# Designing a minibinder against a Chloroflexota toxin-antitoxin protein

The target is the cytotoxic translational repressor of a toxin-antitoxin stability system from a Chloroflexota bacterium.

Target sequence: MPSTLQKKDQLRVSTNIEGTPVCIARDAKPERIIRIYQQWHGPTEAHCDSGRTYYKIRTSKGIVCDIYREDMSQTWHIGQIYS

Starting binder: GGSSEAEEDIEELIEANAEYFERLLKKGIPYEEAADQIWEKITNFMPSLSSEKSRKIFRRKLAEFAAKIAAQ

A model of the two together, with the target as the first chain:
Amino acid sequence: MPSTLQKKDQLRVSTNIEGTPVCIARDAKPERIIRIYQQWHGPTEAHCDSGRTYYKIRTSKGIVCDIYREDMSQTWHIGQIYS
Amino acid sequence: GGSSEAEEDIEELIEANAEYFERLLKKGIPYEEAADQIWEKITNFMPSLSSEKSRKIFRRKLAEFAAKIAAQ
């Protein structure tokens, strides 16, 4: 069941030593994070007890979006894209 | 992709890791060792860039970056 969806929804994120995201990669194209506008903790789905850490970012390619890390699994995902 | 696409990606990744690279040099890590650590981090993040061609581009671009920093 989880194997059919996970590949396309996970995001590669590189972090600095403090754990702050500095680069993302979608479709094997790295994009440097040039600005973090906000950081917050947000809701999970009804069945998950773990929280998420969200970052609203701008990339070097001009994309503005949310990314989040599932706090328990430490996996990253893309959220809202603002373009 | 082409060499210009890989070059652009490598520049992006060097800039994303610039602070870490500078910290290594500030600690007294020799340049070649610091370069190897940055390369390892980059190729772990983007395994598609592990080719010898990409490594040569990386070494050239990192040297350019290091020279630019030293001039500031």

None of these binders has been made or tested, so all structures and binding effects are computed predictions.

## Helix 1 at target Arg32

The first change is p.Glu12His. Binder Glu12 lies against target Glu31 and Arg32, forms a salt bridge with Arg32, and hydrogen-bonds to the Arg32 backbone and Ser60. With histidine introduced, predicted affinity falls sharply, and the starting binder stays. No reliable bound arrangement emerges, probably because histidine cannot replace a carboxylate that pairs a charge while accepting hydrogen bonds.

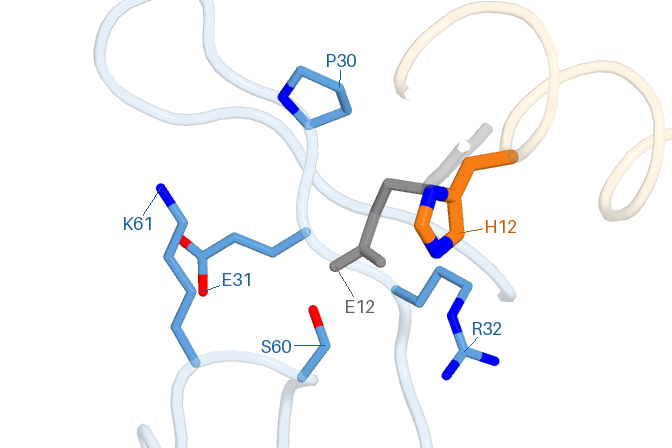
The p.Glu12His change near target Glu31, Arg32 and Ser60, with the old side chain gray, the new one orange and target residues blue. In every panel, a dashed line is a polar contact in that particular model; the description keeps to bonds found in a majority of the models.

## Helix 2 against the target's strands

Next is p.Phe45Gln. Binder Phe45 covers a patch formed by target Arg12, Val13, Ser14, Cys23, Ile24 and Ala25, and its backbone hydrogen-bonds to Arg12. The predicted outcome, compared with the best design so far, is a large loss. This binder cannot be placed with confidence either. A polar amide is presumably a poor substitute for a broad, hydrophobic ring.

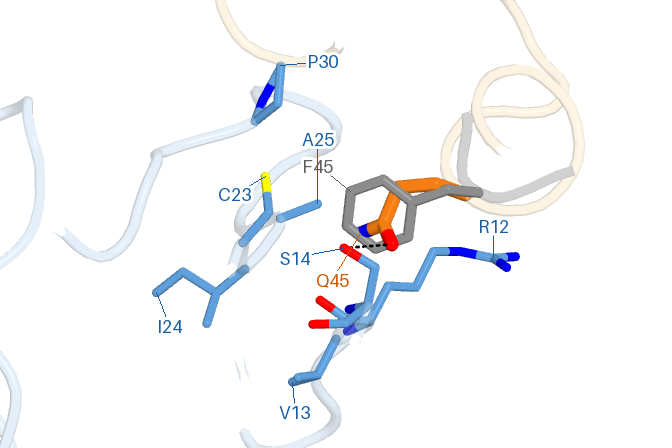
The p.Phe45Gln change beside target Val13, Ser14, Cys23 and Ala25.

For p.Phe45Met, which replaces the same ring, we'd expect weaker binding than for the best design so far. Methionine covers the same patch, and binder Met46 reaches target Pro30, but the backbone hydrogen bond disappears. A flexible, nonpolar chain seems only a partial substitute for the ring's shape.

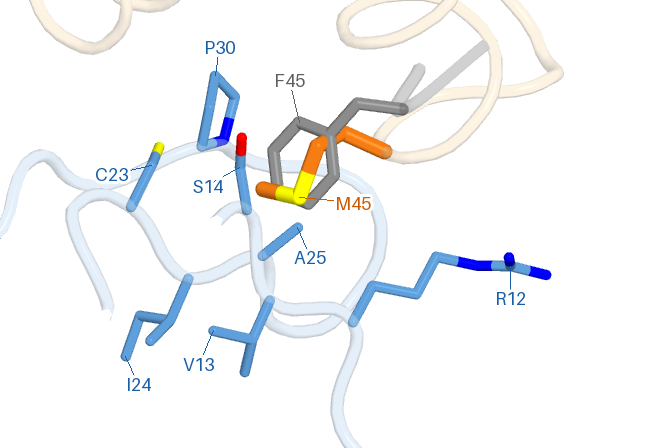
The p.Phe45Met change beside target Val13, Ser14, Cys23 and Ala25.

Now p.Phe45Trp is paired with p.Lys41Val, replacing both the ring and a lysine that hydrogen-bonds to the backbone of target Thr15. This design should bind far less avidly than the best so far, still the starting binder. Tryptophan keeps the phenylalanine's contacts, valine makes no lasting ones, and binder Glu12 loses its packing against target Glu31 and Arg32. The larger ring may shift the binder, but the missing lysine could equally matter.

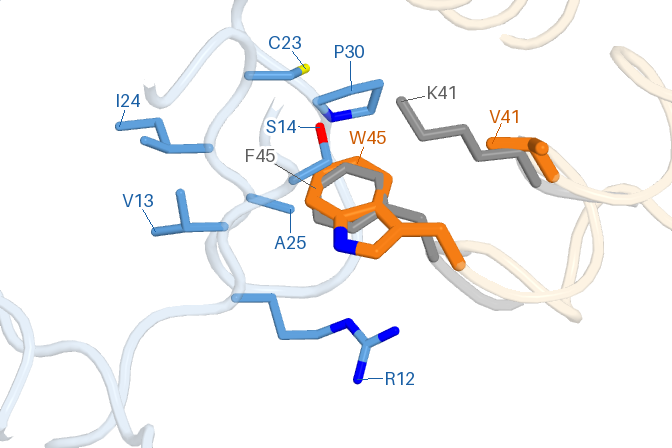
The p.Phe45Trp and p.Lys41Val changes, with target Arg12, Ser14, Cys23 and Ile24.

## The loop and the periphery

The next design combines p.Tyr20Glu in helix 1 with p.Lys61Leu in helix 3. Neither original residue touches the target consistently. With both introduced, predicted affinity rises, and the pair is carried forward. The new residues make no lasting contact either, so the interface does not explain the gain.

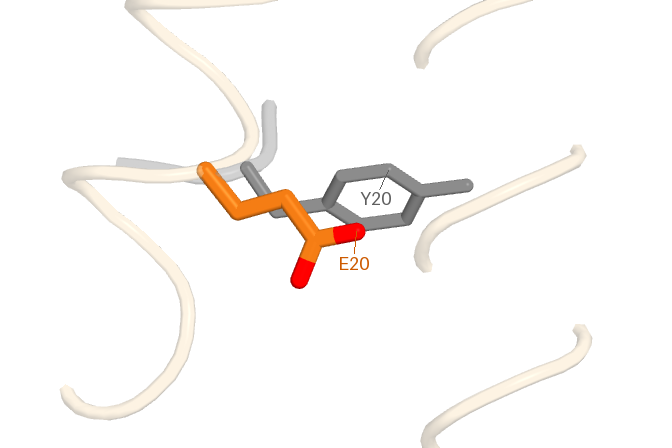
The p.Tyr20Glu change, with no target residue near enough to draw.

In the loop after helix 2, p.Ser48Glu replaces a serine with no regular target partner. Against the best design so far, the computed outcome is a gain, and the change is kept. Glu48 forms a salt bridge with target Arg12, probably because the longer, acidic side chain reaches a positive charge that serine cannot.

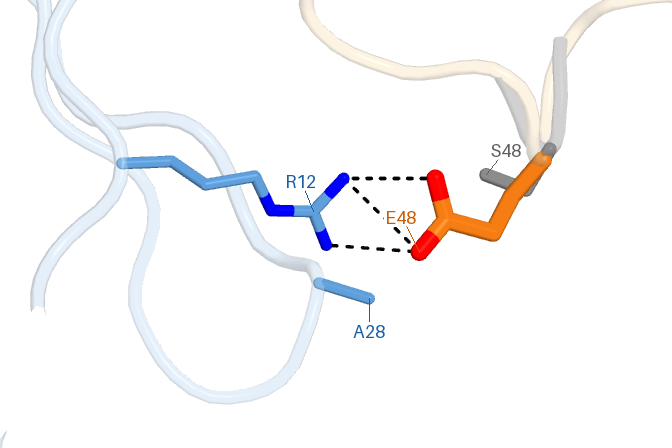
The p.Ser48Glu change near target Arg12 and Ala28.

For p.Lys56Pro, at a helix 3 position with no stable target contact, we'd expect binding on par with the best design so far. Proline also stays clear of the target, although binder Glu12 now touches target Pro30. Proline can disrupt helices, but shows no evident cost here. The change is not kept.

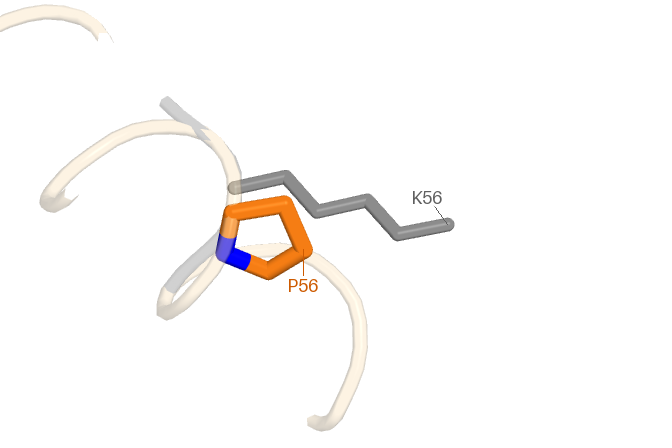
The p.Lys56Pro change, with no target residue close enough to show.

## Along the face of helix 1

Binder Ala16 rests against target Cys23 and Arg32. The binder with p.Ala16Arg should bind far less avidly than the best design so far, and the change is dropped. No dependable complex is predicted. The site probably has little room, and arginine would also bring a positive charge close to target Arg32.

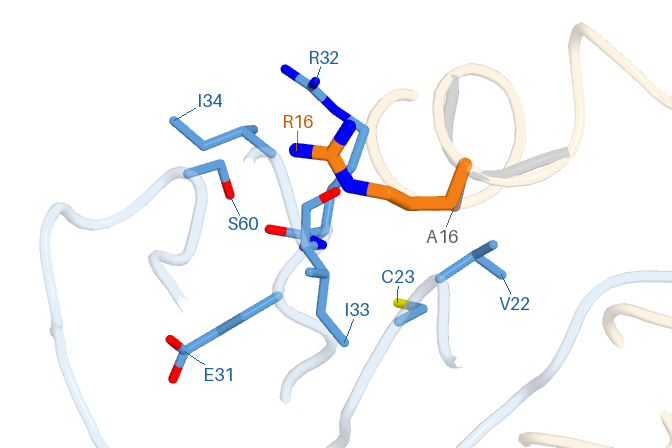
The p.Ala16Arg variant laid onto the earlier design's pose, near target Val22, Cys23 and Arg32.

Next come p.Leu13Ile and p.Asn17His. Binder Leu13 touches target Pro30, while Asn17 has no consistent partner. With these introduced, predicted affinity rises, giving a new best design so far. Ile13 retains Pro30, and His17 hydrogen-bonds to target Ser14 while lying against Val22. Binder Glu12, Ala16 and Glu20 gain contact with target Pro30, Val22 and Asn16, respectively. Binder Glu15 loses its packing against target Arg32, and Phe45 its backbone hydrogen bond. Histidine's ring, which can both pack and hydrogen-bond, plausibly helps, but neither change is tested alone.

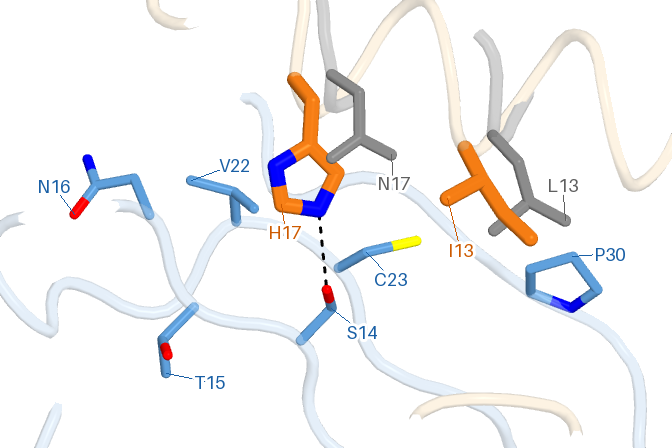
The p.Leu13Ile and p.Asn17His changes near target Ser14, Val22 and Pro30.

Farther along are p.Glu20Asp and p.Arg23Gly. Binder Glu20 now touches target Asn16 and hydrogen-bonds to the Ile17 backbone, while binder Arg23 forms a salt bridge with target Glu18. The predicted outcome against the best design so far is a wash, and neither is kept. Aspartate preserves the hydrogen bond and lies against Asn16 and Ile17, while glycine loses the bridge. That bridge may contribute little, or aspartate may compensate.

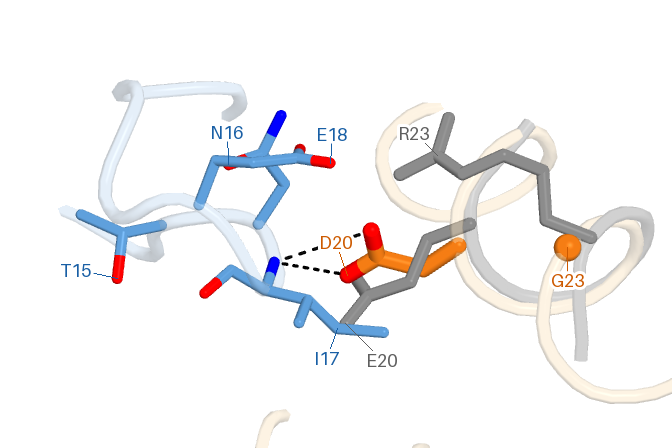
The p.Glu20Asp and p.Arg23Gly changes near target Asn16, Ile17 and Glu18.

The changes p.Ala16Ile and p.Glu20His replace the alanine against target Val22, Cys23 and Arg32 and the glutamate beside Asn16 and Ile17. We'd expect much weaker binding than for the best design so far, which stands. Ile16 keeps alanine's neighbors, but His20 only leans on target Ile17. Binder Glu12 loses target Pro30, Glu31 and its hydrogen bond to the Arg32 backbone. Extra bulk at position 16 may displace the helix, consistent with the arginine result, though His20 could contribute.

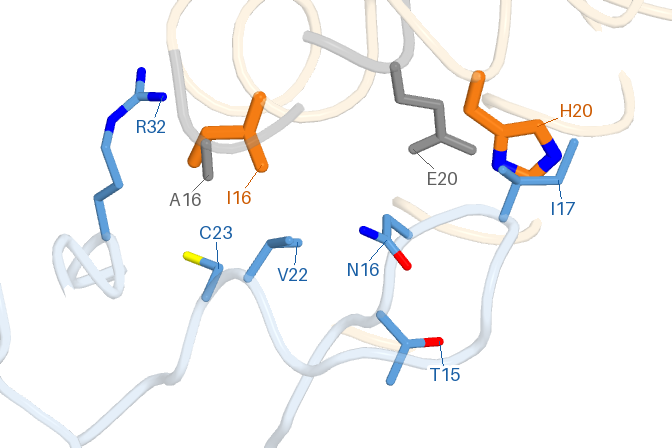
The p.Ala16Ile and p.Glu20His changes near target Ile17, Val22, Cys23 and Arg32.

With p.Asp9Tyr and p.Glu15Tyr, two acids are replaced. Binder Asp9 forms a salt bridge with target Lys29 and touches Pro30, and Glu15 pairs with target Arg32. This design should bind about as avidly as the best so far, and is not adopted. The tyrosines lie against those same partners, so aromatic packing may offset the lost charge pairs.

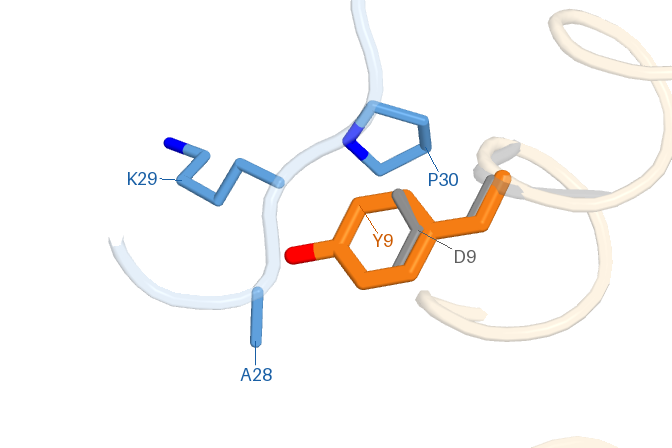
The p.Asp9Tyr change near target Ala28, Lys29 and Pro30.

## Where helix 2 meets the loop

Binder Pro47 only grazes target Arg12. With p.Pro47Lys introduced, predicted affinity holds steady, and proline stays. Lysine's contact is just as faint, suggesting that this side chain contributes little.

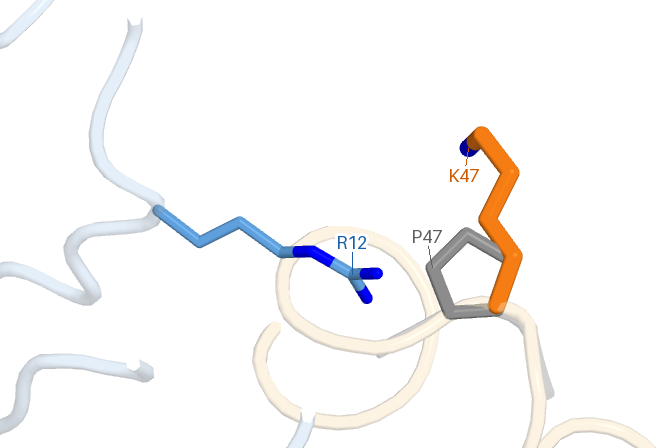
The p.Pro47Lys change near target Arg12.

Next, p.Phe45Tyr and p.Glu48Phe replace the ring on the strand patch, which now also reaches target Pro30, and the acid paired with target Arg12. Relative to the best design so far, the computed outcome is a large loss, and both are dropped. Tyr45 keeps only target Val13 and Ser14 and hydrogen-bonds to Thr15. Binder Met46 moves onto target Cys23, Ile24 and Ala25, and Phe48 settles against Ala25, Ala28 and Pro30. Binder Glu20 loses its contacts. The hydroxyl may draw the ring off its patch, but the lost salt bridge could also be responsible.

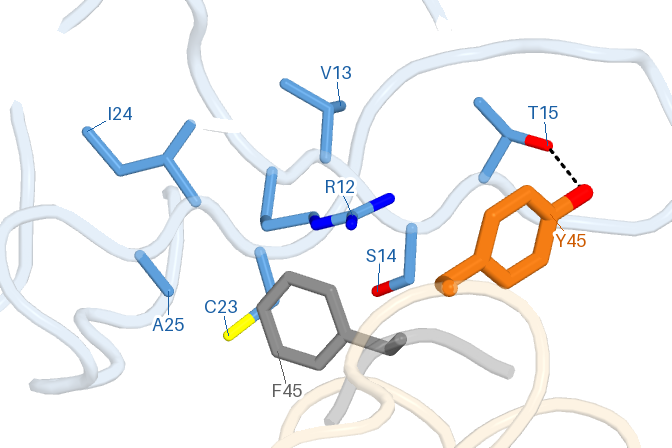
The p.Phe45Tyr change near target Val13, Ser14, Thr15 and Cys23.

The pair p.Lys41Thr and p.Glu48Tyr replaces the binder's partners for the target's Thr15 backbone and Arg12. We'd expect weaker binding than for the best design so far, so both originals remain. Thr41 only brushes target Ser14, Tyr48 scarcely reaches Ala28, and binder Met46 trades target Pro30 for Ala25. Threonine is probably too short for lysine's hydrogen bond, and tyrosine lacks glutamate's charge. Their separate costs are unknown.

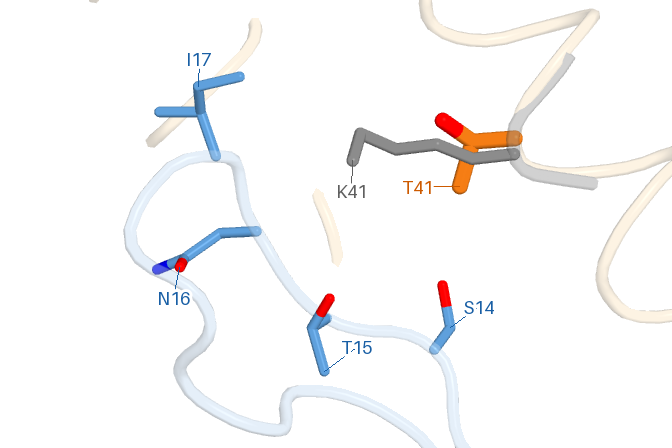
The p.Lys41Thr change near target Ser14, Thr15 and Asn16.

## Polar contacts of helix 1

The changes p.Glu15Asp and p.His17Ser shorten the acid paired with target Arg32 and remove the ring that meets Ser14 and Val22. This design should bind less avidly than the best so far, and is set aside. Asp15 only skims Arg32, and Ser17 has no lasting partner. Binder Glu20 also loses its hydrogen bond, and Phe45 its contact with target Pro30. Both replacements seem to lack reach.

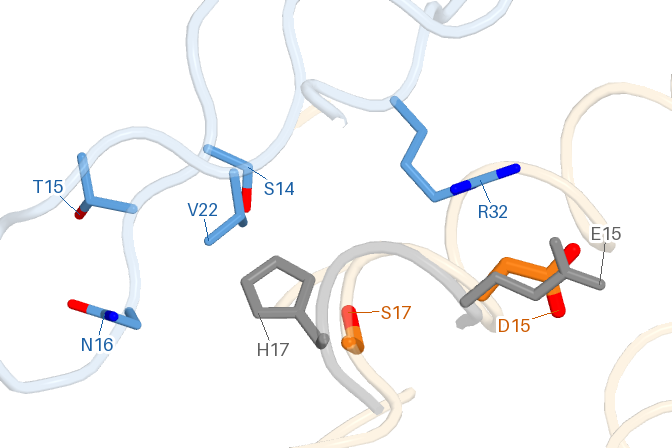
The p.His17Ser and p.Glu15Asp changes near target Ser14, Val22 and Arg32.

Now p.Glu12Trp accompanies p.Met46Leu. Binder Glu12 holds its polar network with target Arg32 and Ser60, while Met46 touches target Ala28 and Pro30. With these introduced, predicted affinity falls steeply, and neither is kept. Leucine preserves methionine's contacts. Tryptophan lies against target Cys23, Pro30, Glu31 and Arg32 without the polar bonds, and binder Asp9 loses its salt bridge. As with histidine, the missing carboxylate is the likely cause, though leucine's effect is not isolated.

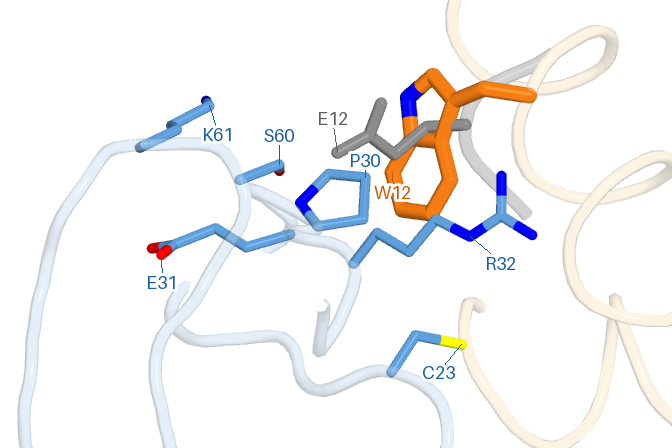
The p.Glu12Trp change near target Pro30, Glu31, Arg32 and Ser60.

With p.Glu20Gln, the binder residue touching target Asn16 and hydrogen-bonding to the Ile17 backbone loses its charge. The predicted outcome against the best design so far is roughly even, and glutamate stays. Glutamine only grazes target Thr15, Asn16 and Ile17, suggesting that neither the charge nor the hydrogen bond is essential.

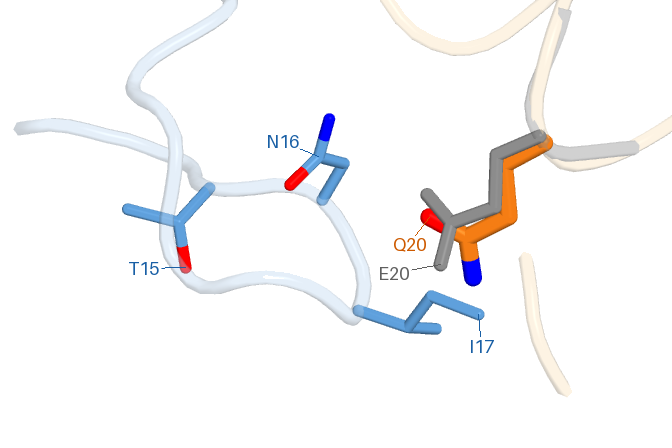
The p.Glu20Gln change near target Thr15, Asn16 and Ile17.

## The whole interface

The best design overall carries p.Leu13Ile, p.Asn17His, p.Tyr20Glu, p.Ser48Glu and p.Lys61Leu. Its interface is modelled with confidence, and it is predicted to bind far more strongly than the starting binder.

Final binder: GGSSEAEEDIEEIIEAHAEEFERLLKKGIPYEEAADQIWEKITNFMPELSSEKSRKIFRRLLAEFAAKIAAQ

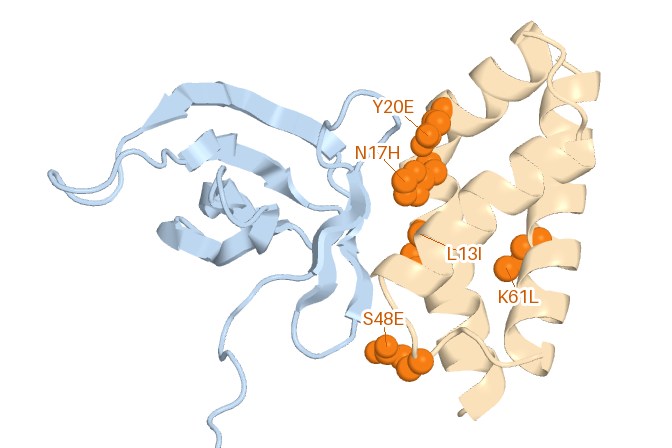
The final complex, with the target pale blue, the binder pale orange and side chains that differ from the start as orange spheres.

The predictions favor three core binder residues: glutamate at 12 for target Arg32 and Ser60, a small alanine at 16 against target Val22, Cys23 and Arg32, and phenylalanine at 45 on the strand patch. They also favor glutamate at 48 for target Arg12. With less certainty, they support histidine at 17 for target Ser14 and Val22, lysine at 41 for the target's Thr15 backbone, and nonpolar side chains at 13 and 46 beside target Pro30.

Binder positions 9, 15, 20, 23, 47 and 56 each tolerate at least one substitution, some tested only in pairs. The predictions argue against removing the acids at 12 and 48, adding bulk at 16, shortening the side chains at 17 and 41, or replacing Phe45 with something more polar, more flexible or larger.